Student: The target is a DUF2785 domain-containing protein from Streptomyces: MPTGATERWYAEFSAWYPVEQDTRGWDDSLGWLHAVAHGADATAAFAKALPDRRTELLELCAHRMTATQTDYRYAQLEDARLARALMRILQAPGLKREQATGWLTAVAEALEGGGPGPVPIWAFNTFATLQSLHLHLARGLADEGVPPHAEPVAAKAADLLRLPCYWLA

The starting minibinder is: MSRMFMILQIIYEVIREILDEAAENGDDALDNFSREVLEEKLDKAIDEFRKNNGFNIDKDELFELLLLIFEFQAEDYRKARRR

Modelled complex:
Amino acid sequence: MPTGATERWYAEFSAWYPVEQDTRGWDDSLGWLHAVAHGADATAAFAKALPDRRTELLELCAHRMTATQTDYRYAQLEDARLARALMRILQAPGLKREQATGWLTAVAEALEGGGPGPVPIWAFNTFATLQSLHLHLARGLADEGVPPHAEPVAAKAADLLRLPCYWLA
Amino acid sequence: MSRMFMILQIIYEVIREILDEAAENGDDALDNFSREVLEEKLDKAIDEFRKNNGFNIDKDELFELLLLIFEFQAEDYRKARRR
Repeated sequence: MPTGATERWYAEFSAWYPVEQDTRGWDDSLGWLHAVAHGADATAAFAKALPDRRTELLELCAHRMTATQTDYRYAQLEDARLARALMRILQAPGLKREQATGWLTAVAEALEGGGPGPVPIWAFNTFATLQSLHLHLARGLADEGVPPHAEPVAAKAADLLRLPCYWLA
Repeated sequence: MSRMFMILQIIYEVIREILDEAAENGDDALDNFSREVLEEKLDKAIDEFRKNNGFNIDKDELFELLLLIFEFQAEDYRKARRR
């Protein structure tokens, strides 16, 4: 049930999440930081509370997983936490096929903008998230199973994963 | 650290404490919490964060965000542990 406070928190969260540059999960001095994983949980929570924002929240995840300003490789299951959040949003009742798949266009565009040479850390994070998502789509969530549009989303994720992993079917 | 990042740090301090209690004492910790307990834990987390960071926030609005995220986390935790 959305409130005025919920919309204000969404506005502040959405302005911050894709641009946060400190993406570390754990630091030996500071402990858990986990902006990426905590934000993934928040996107799922906002998508449940704000049904009209679900497409925007999928796009927010696209921008988070392709954010280039990082030298931290996801090592604390941030990829899986993003995949879980995406699964929760994709389960939304009445979500149309185009809404379920359209956000992957932003991921594709970010990967095409990447330079030649070795895979940069940000793109590794993108591919890790796409791999986690593909596994989640194949398995389904224990409580909700497989989302209605899982097949076309998985197909697009696989298309993007074939860029570095050209041997995949 | 940005304001939203600090807010999520505070919220997850509360969430981690509650989930640790559930892991030690059984799922009843999630079912037996009260709004007052959550507010006390949130106040404690804010106070500890302020000592280190110079932070100002509307506690009632922050509590609304905590509830939104906590209810999502509590539901997932219960489903993972109960059948």

How does it sit?

Tutor: All structures and binding outcomes here come from computer prediction, not measurement. The binder docks through helices 1 and 4. On helix 1, M4, F5 and L8 gather around target W16, while Y12 hydrogen-bonds to target D41. On helix 4, L65, L68 and F72 cover a patch including target W9, A45 and F46, and D76 and K79 meet target R84, R88 and D143.

Student: What does the binder mutation Y12N do?

Tutor: Predicted affinity is about the same, so the start remains the running best. Asparagine still touches target H38 but loses tyrosine's packing and hydrogen bond with target D41. That bond appears dispensable.

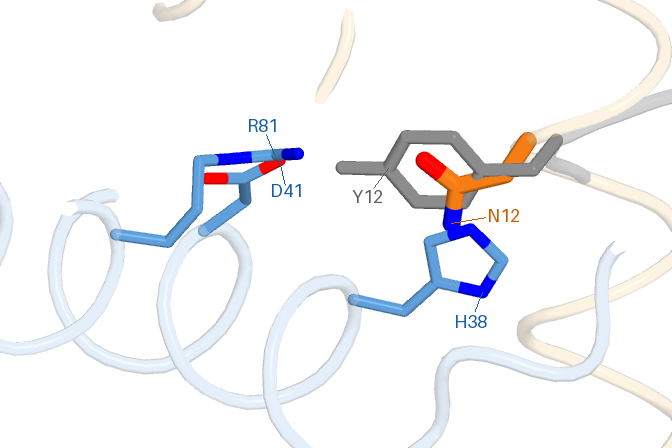
Binder Y12N near target H38, D41 and R81, with the old side chain gray, the new one orange and target residues blue. These views use one predicted model apiece and draw its polar contacts as dashes; the text goes by what most predictions agree on, which may be fewer bonds.

Student: And D76E?

Tutor: This candidate is expected to be a stronger binder and becomes the running best. Glutamate keeps the salt bridges to target R84 and R88, adds packing against R84, and no longer sits close to the like charge of target D143. Its extra methylene probably places the carboxylate more comfortably.

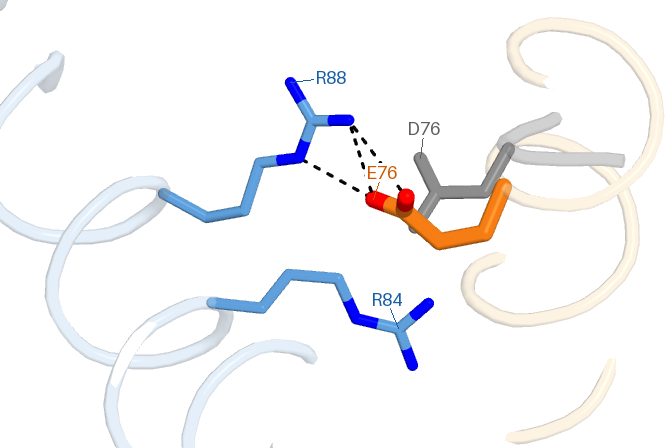
Binder D76E beside target R84 and R88.

Student: What about L68F with F72M?

Tutor: Predicted affinity is far lower, and the pair is dropped. At binder position 68, phenylalanine keeps target A45 but trades F46 for M1 and A49. At 72, methionine keeps target A44 and A45 but loses D41 and R84. The packing may fit less well, though neither mutation can be blamed individually.

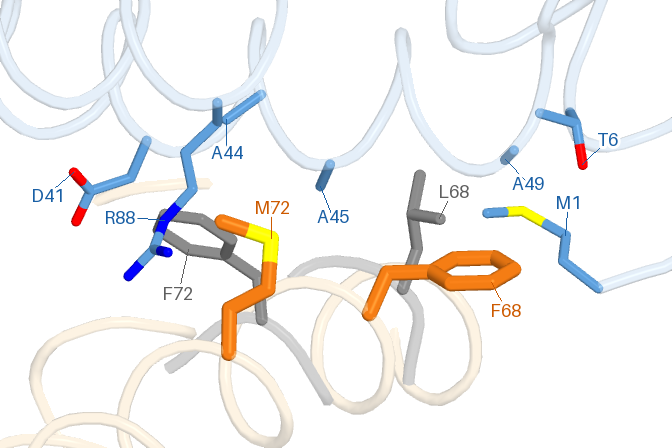
Binder L68F and F72M among target M1, D41, A44, A45 and A49.

Student: How does L68V fare?

Tutor: It is expected to bind about as well as the running best, which stays. Valine holds target A45 and exchanges F46 for A49, while binder Y12 loses target D41. A smaller aliphatic side chain seems adequate here.

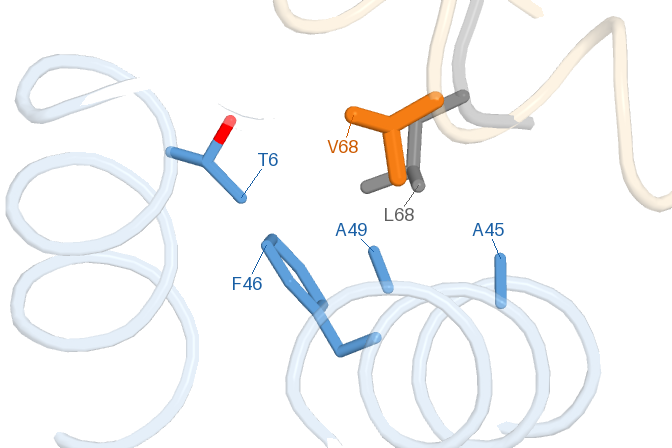
Binder L68V near target A45, F46 and A49.

Student: And E39K together with L68V?

Tutor: Predicted affinity hardly moves, so neither is kept. Binder position 39, on helix 3, has no lasting target contact with either charge, and valine again rests on target A45 and A49. The charge reversal is probably too remote to matter.

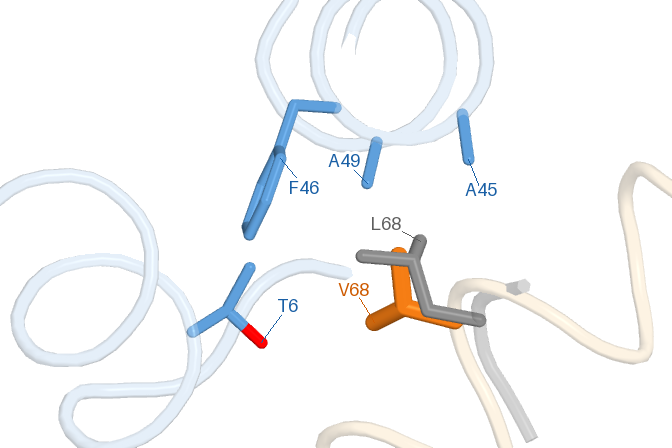
Binder L68V with target T6, A45, F46 and A49.

Student: What happens with M4F and R83M?

Tutor: The candidate is expected to be neither a stronger nor a weaker binder, and is set aside. Phenylalanine occupies methionine's place against target W9, E12, F13 and W16, a largely aromatic site that plausibly suits either. At the binder's tail, M83 keeps target A142 and adds D143.

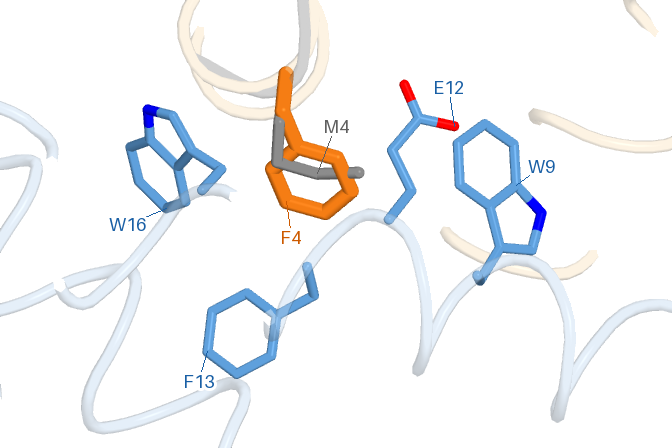
Binder M4F against target W9, E12, F13 and W16.

Student: How about E64L with F72M?

Tutor: Predicted affinity is similar, leaving the running best in place. Binder position 64 swaps a hydrogen bond to target T3 for packing on M1 and P2. Binder M72 loses target D41 and R84 but reaches R88. Methionine is therefore tolerated in this company, which casts suspicion on L68F in the earlier pair, although L64 could be compensating here.

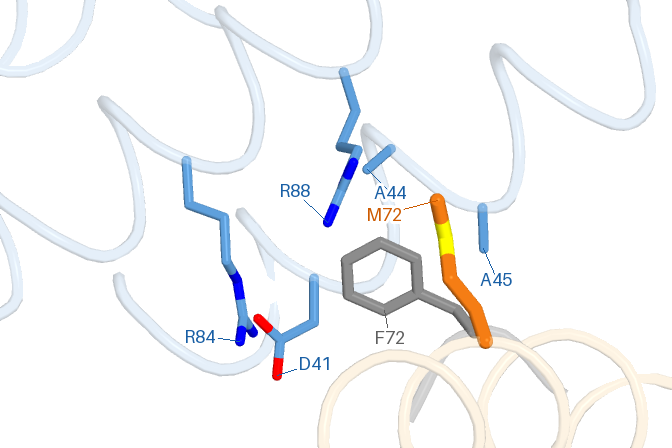
Binder F72M near target D41, A44, A45, R84 and R88.

Student: And R3Y with Y12L?

Tutor: This is expected to be a weaker binder and is discarded. Binder R3 loses its salt bridge to target E12, and the tyrosine only grazes target W9 and E12. Binder L12 keeps target H38 but loses D41. Since Y12N gives up D41 at no apparent cost, the salt bridge is the likelier cause, but neither mutation is tested alone.

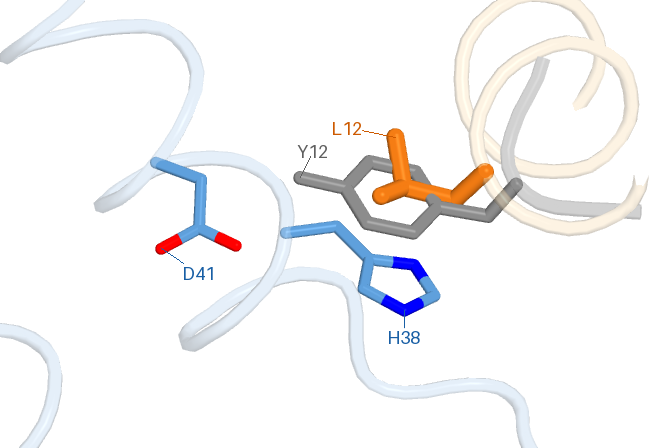
Binder Y12L beside target H38 and D41.

Student: What do Y12F and L68I give?

Tutor: About the same predicted affinity, so they are not carried forward. Binder F12 packs against target H38 and D41 without the hydroxyl needed for the hydrogen bond. Binder I68 keeps target A45 and trades F46 for T6. Both positions look accommodating.

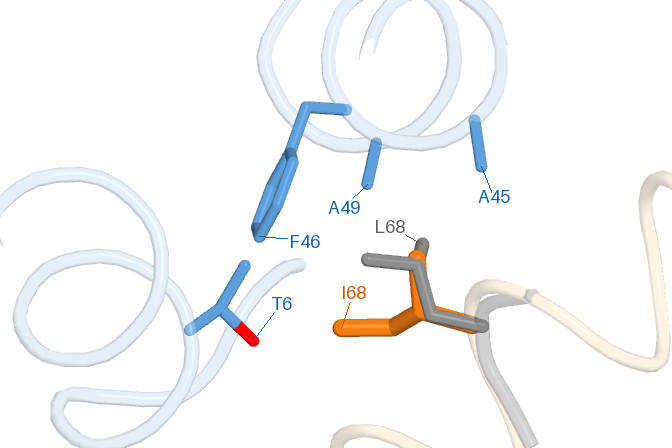
Binder L68I near target T6, A45 and F46.

Student: And F5T with Y12F?

Tutor: Predicted affinity is essentially level, and the running best stands. Binder F12 behaves as before. Threonine at 5 gives up the ring's packing on target W16, D22 and A35, keeps L33 and hydrogen-bonds to E20. That bond, and a new one from binder Q9 to the backbone of target L30, may offset the loss.

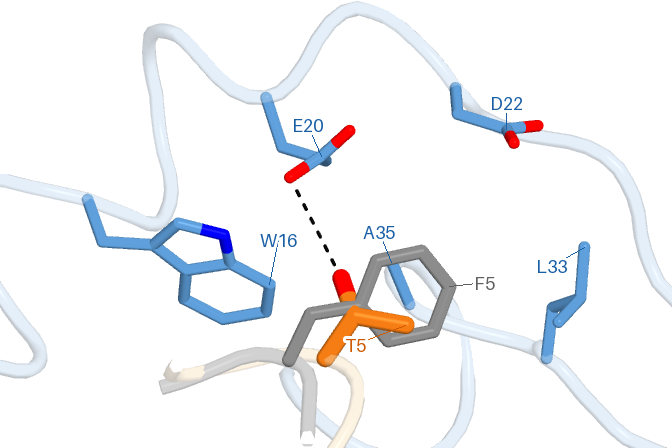
Binder F5T among target W16, E20, D22, L33 and A35.

Student: What about L62A with K79R?

Tutor: Predicted affinity is higher, and both join D76E in the running best. Binder position 62 only brushes target W9, before and after. Like the lysine, R79 forms a salt bridge with target D143 and packs against the like-charged R88. Arginine's broad guanidinium group might fit better there, but the contacts don't explain the gain, and either mutation could be responsible.

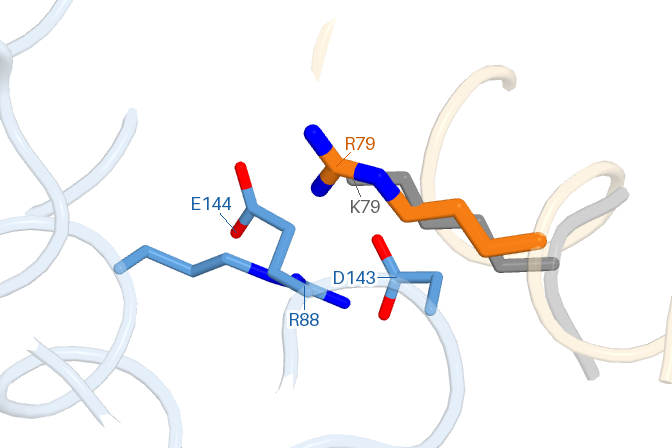
Binder K79R near target R88, D143 and E144.

Student: How do E71D and E75Q fare together?

Tutor: They leave predicted affinity about where it is and are not kept. Neither binder glutamate holds a persistent target contact in the running best. Now D71 forms a salt bridge with target K48, and Q75 hydrogen-bonds to it. Such bonds may gain little if water already satisfies the lysine.

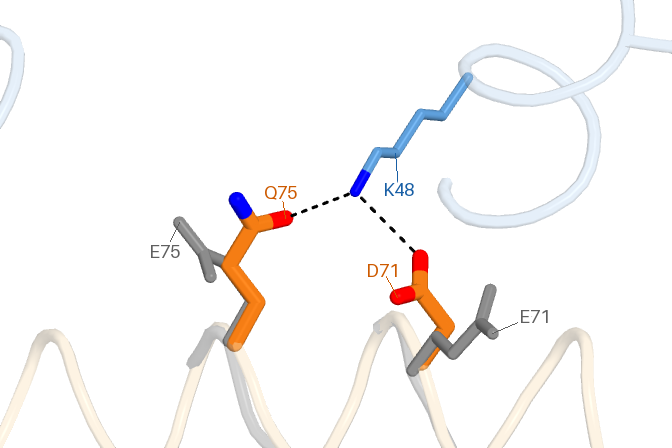
Binder E71D and E75Q beside target K48.

Student: And E75Q alone?

Tutor: It is expected to be a comparable binder, so the running best is unchanged. The glutamine again gains a hydrogen bond to target K48, showing that a new contact need not improve the prediction.

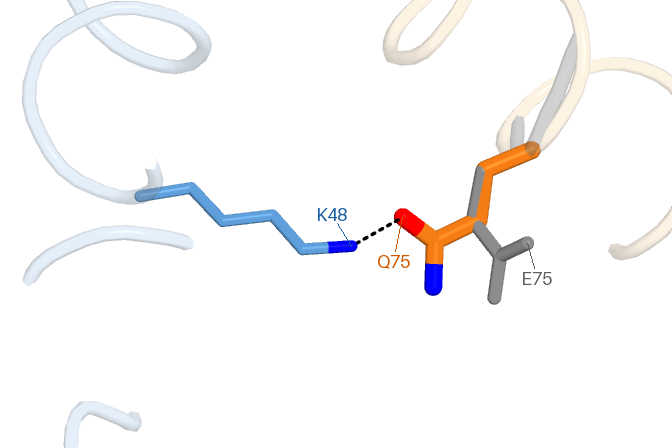
Binder E75Q beside target K48.

Student: What does F72L do?

Tutor: Predicted affinity is lower, so phenylalanine stays. Leucine still covers target A44 and A45 but no longer reaches D41 or R84. Alanines leave a shallow surface, which a broad ring probably covers better than a short, branched chain.

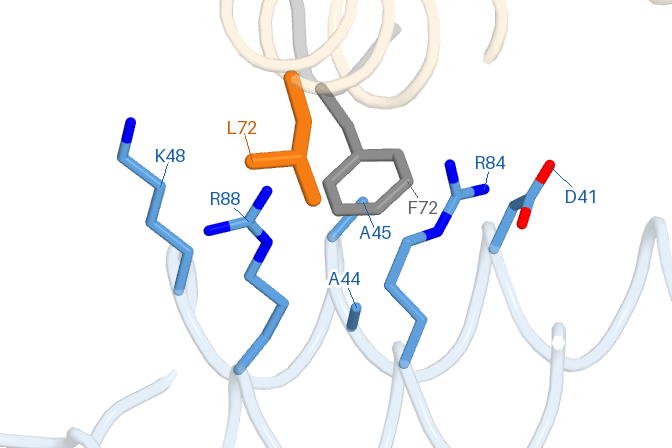
Binder F72L among target D41, A44, A45, R84 and R88.

Student: And F72Y?

Tutor: It is expected to bind about equally well and is not adopted. Tyrosine keeps target D41, A44 and A45, though it loses R84, as does the salt bridge from binder E76. Ring coverage seems to matter more than that particular contact, and the longer, flexible methionine may sometimes stand in.

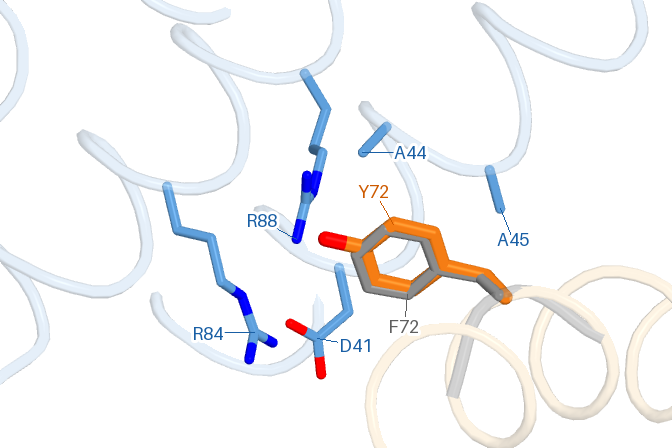
Binder F72Y with target D41, A44, A45 and R84.

Student: What about V14T with R83Q?

Tutor: There is no real change in predicted affinity, and neither is retained. Binder position 14 makes no sustained target contact as valine or threonine. Glutamine at 83 touches target A142 just as arginine does, so the tail's positive charge looks unnecessary.

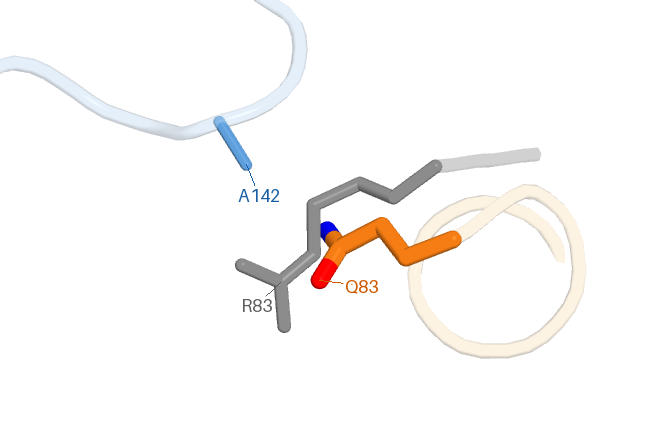
Binder R83Q beside target A142.

Student: How does E76T fare?

Tutor: Predicted affinity is about the same, and glutamate stays. Threonine gives up the salt bridges but packs against target R84 and hydrogen-bonds to R88. Binder R79 also gains contacts with target E144 and the backbone of D143, which may compensate. A negative charge at 76 is apparently optional.

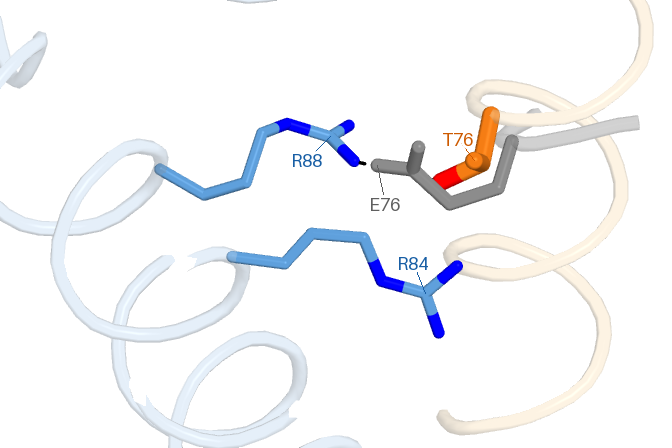
Binder E76T beside target R84 and R88.

Student: And E64Q with E76L?

Tutor: This candidate is expected to be a much weaker binder and is rejected. Binder position 64 makes only glancing target contact either way. Leucine at 76 packs against target R88 but loses R84 and offers neither arginine a polar partner. That is the probable cause, given that threonine is tolerated, though E76L is not tested alone.

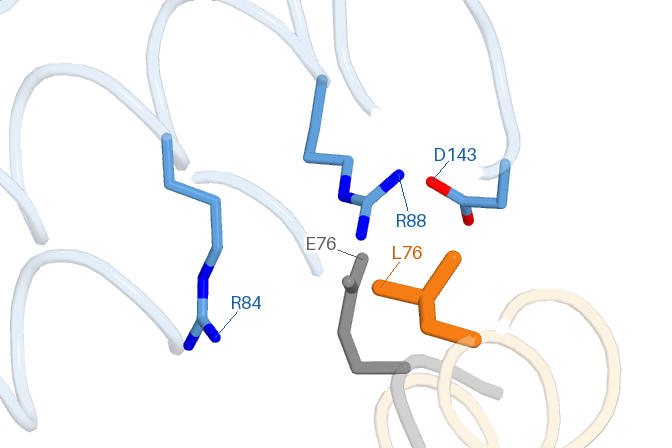
Binder E76L near target R84, R88 and D143.

Student: Which design comes out best overall?

Tutor: The one carrying L62A, D76E and K79R, which has a confidently modelled interface and is expected to be a stronger binder than the start: MSRMFMILQIIYEVIREILDEAAENGDDALDNFSREVLEEKLDKAIDEFRKNNGFNIDKDEAFELLLLIFEFQAEEYRRARRR

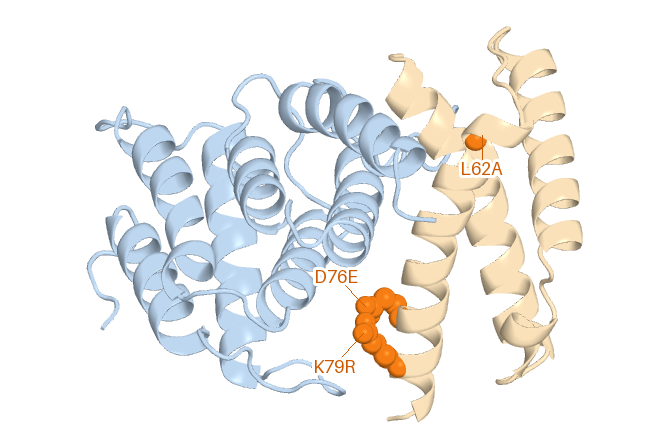
The final complex, with the target pale blue, the binder pale orange and side chains that differ from the start as orange spheres.

Student: So what does this target want from a binder?

Tutor: The predictions favor hydrophobic cover with well-placed polar partners beside it. Binder M4, I7, L8 and L65 cover the aromatic surface around target W9, W16 and F46, though only position 4 is varied, accepting phenylalanine in a paired change. Over target A44 and A45, they favor an aromatic ring at binder 72 and leucine, valine or isoleucine at 68.

Facing target R84 and R88, binder 76 does best with glutamate or threonine, both preferable to aspartate on this evidence. The favored design also has arginine at 79 against target D143, inseparable here from alanine at 62, and arginine at 3 against target E12. Binder positions 5, 12, 75 and 83 appear more forgiving.

The predictions argue against leucine at 72 and, less certainly because the mutations come in pairs, against leucine at 76, phenylalanine at 68 and losing the salt bridge from binder R3.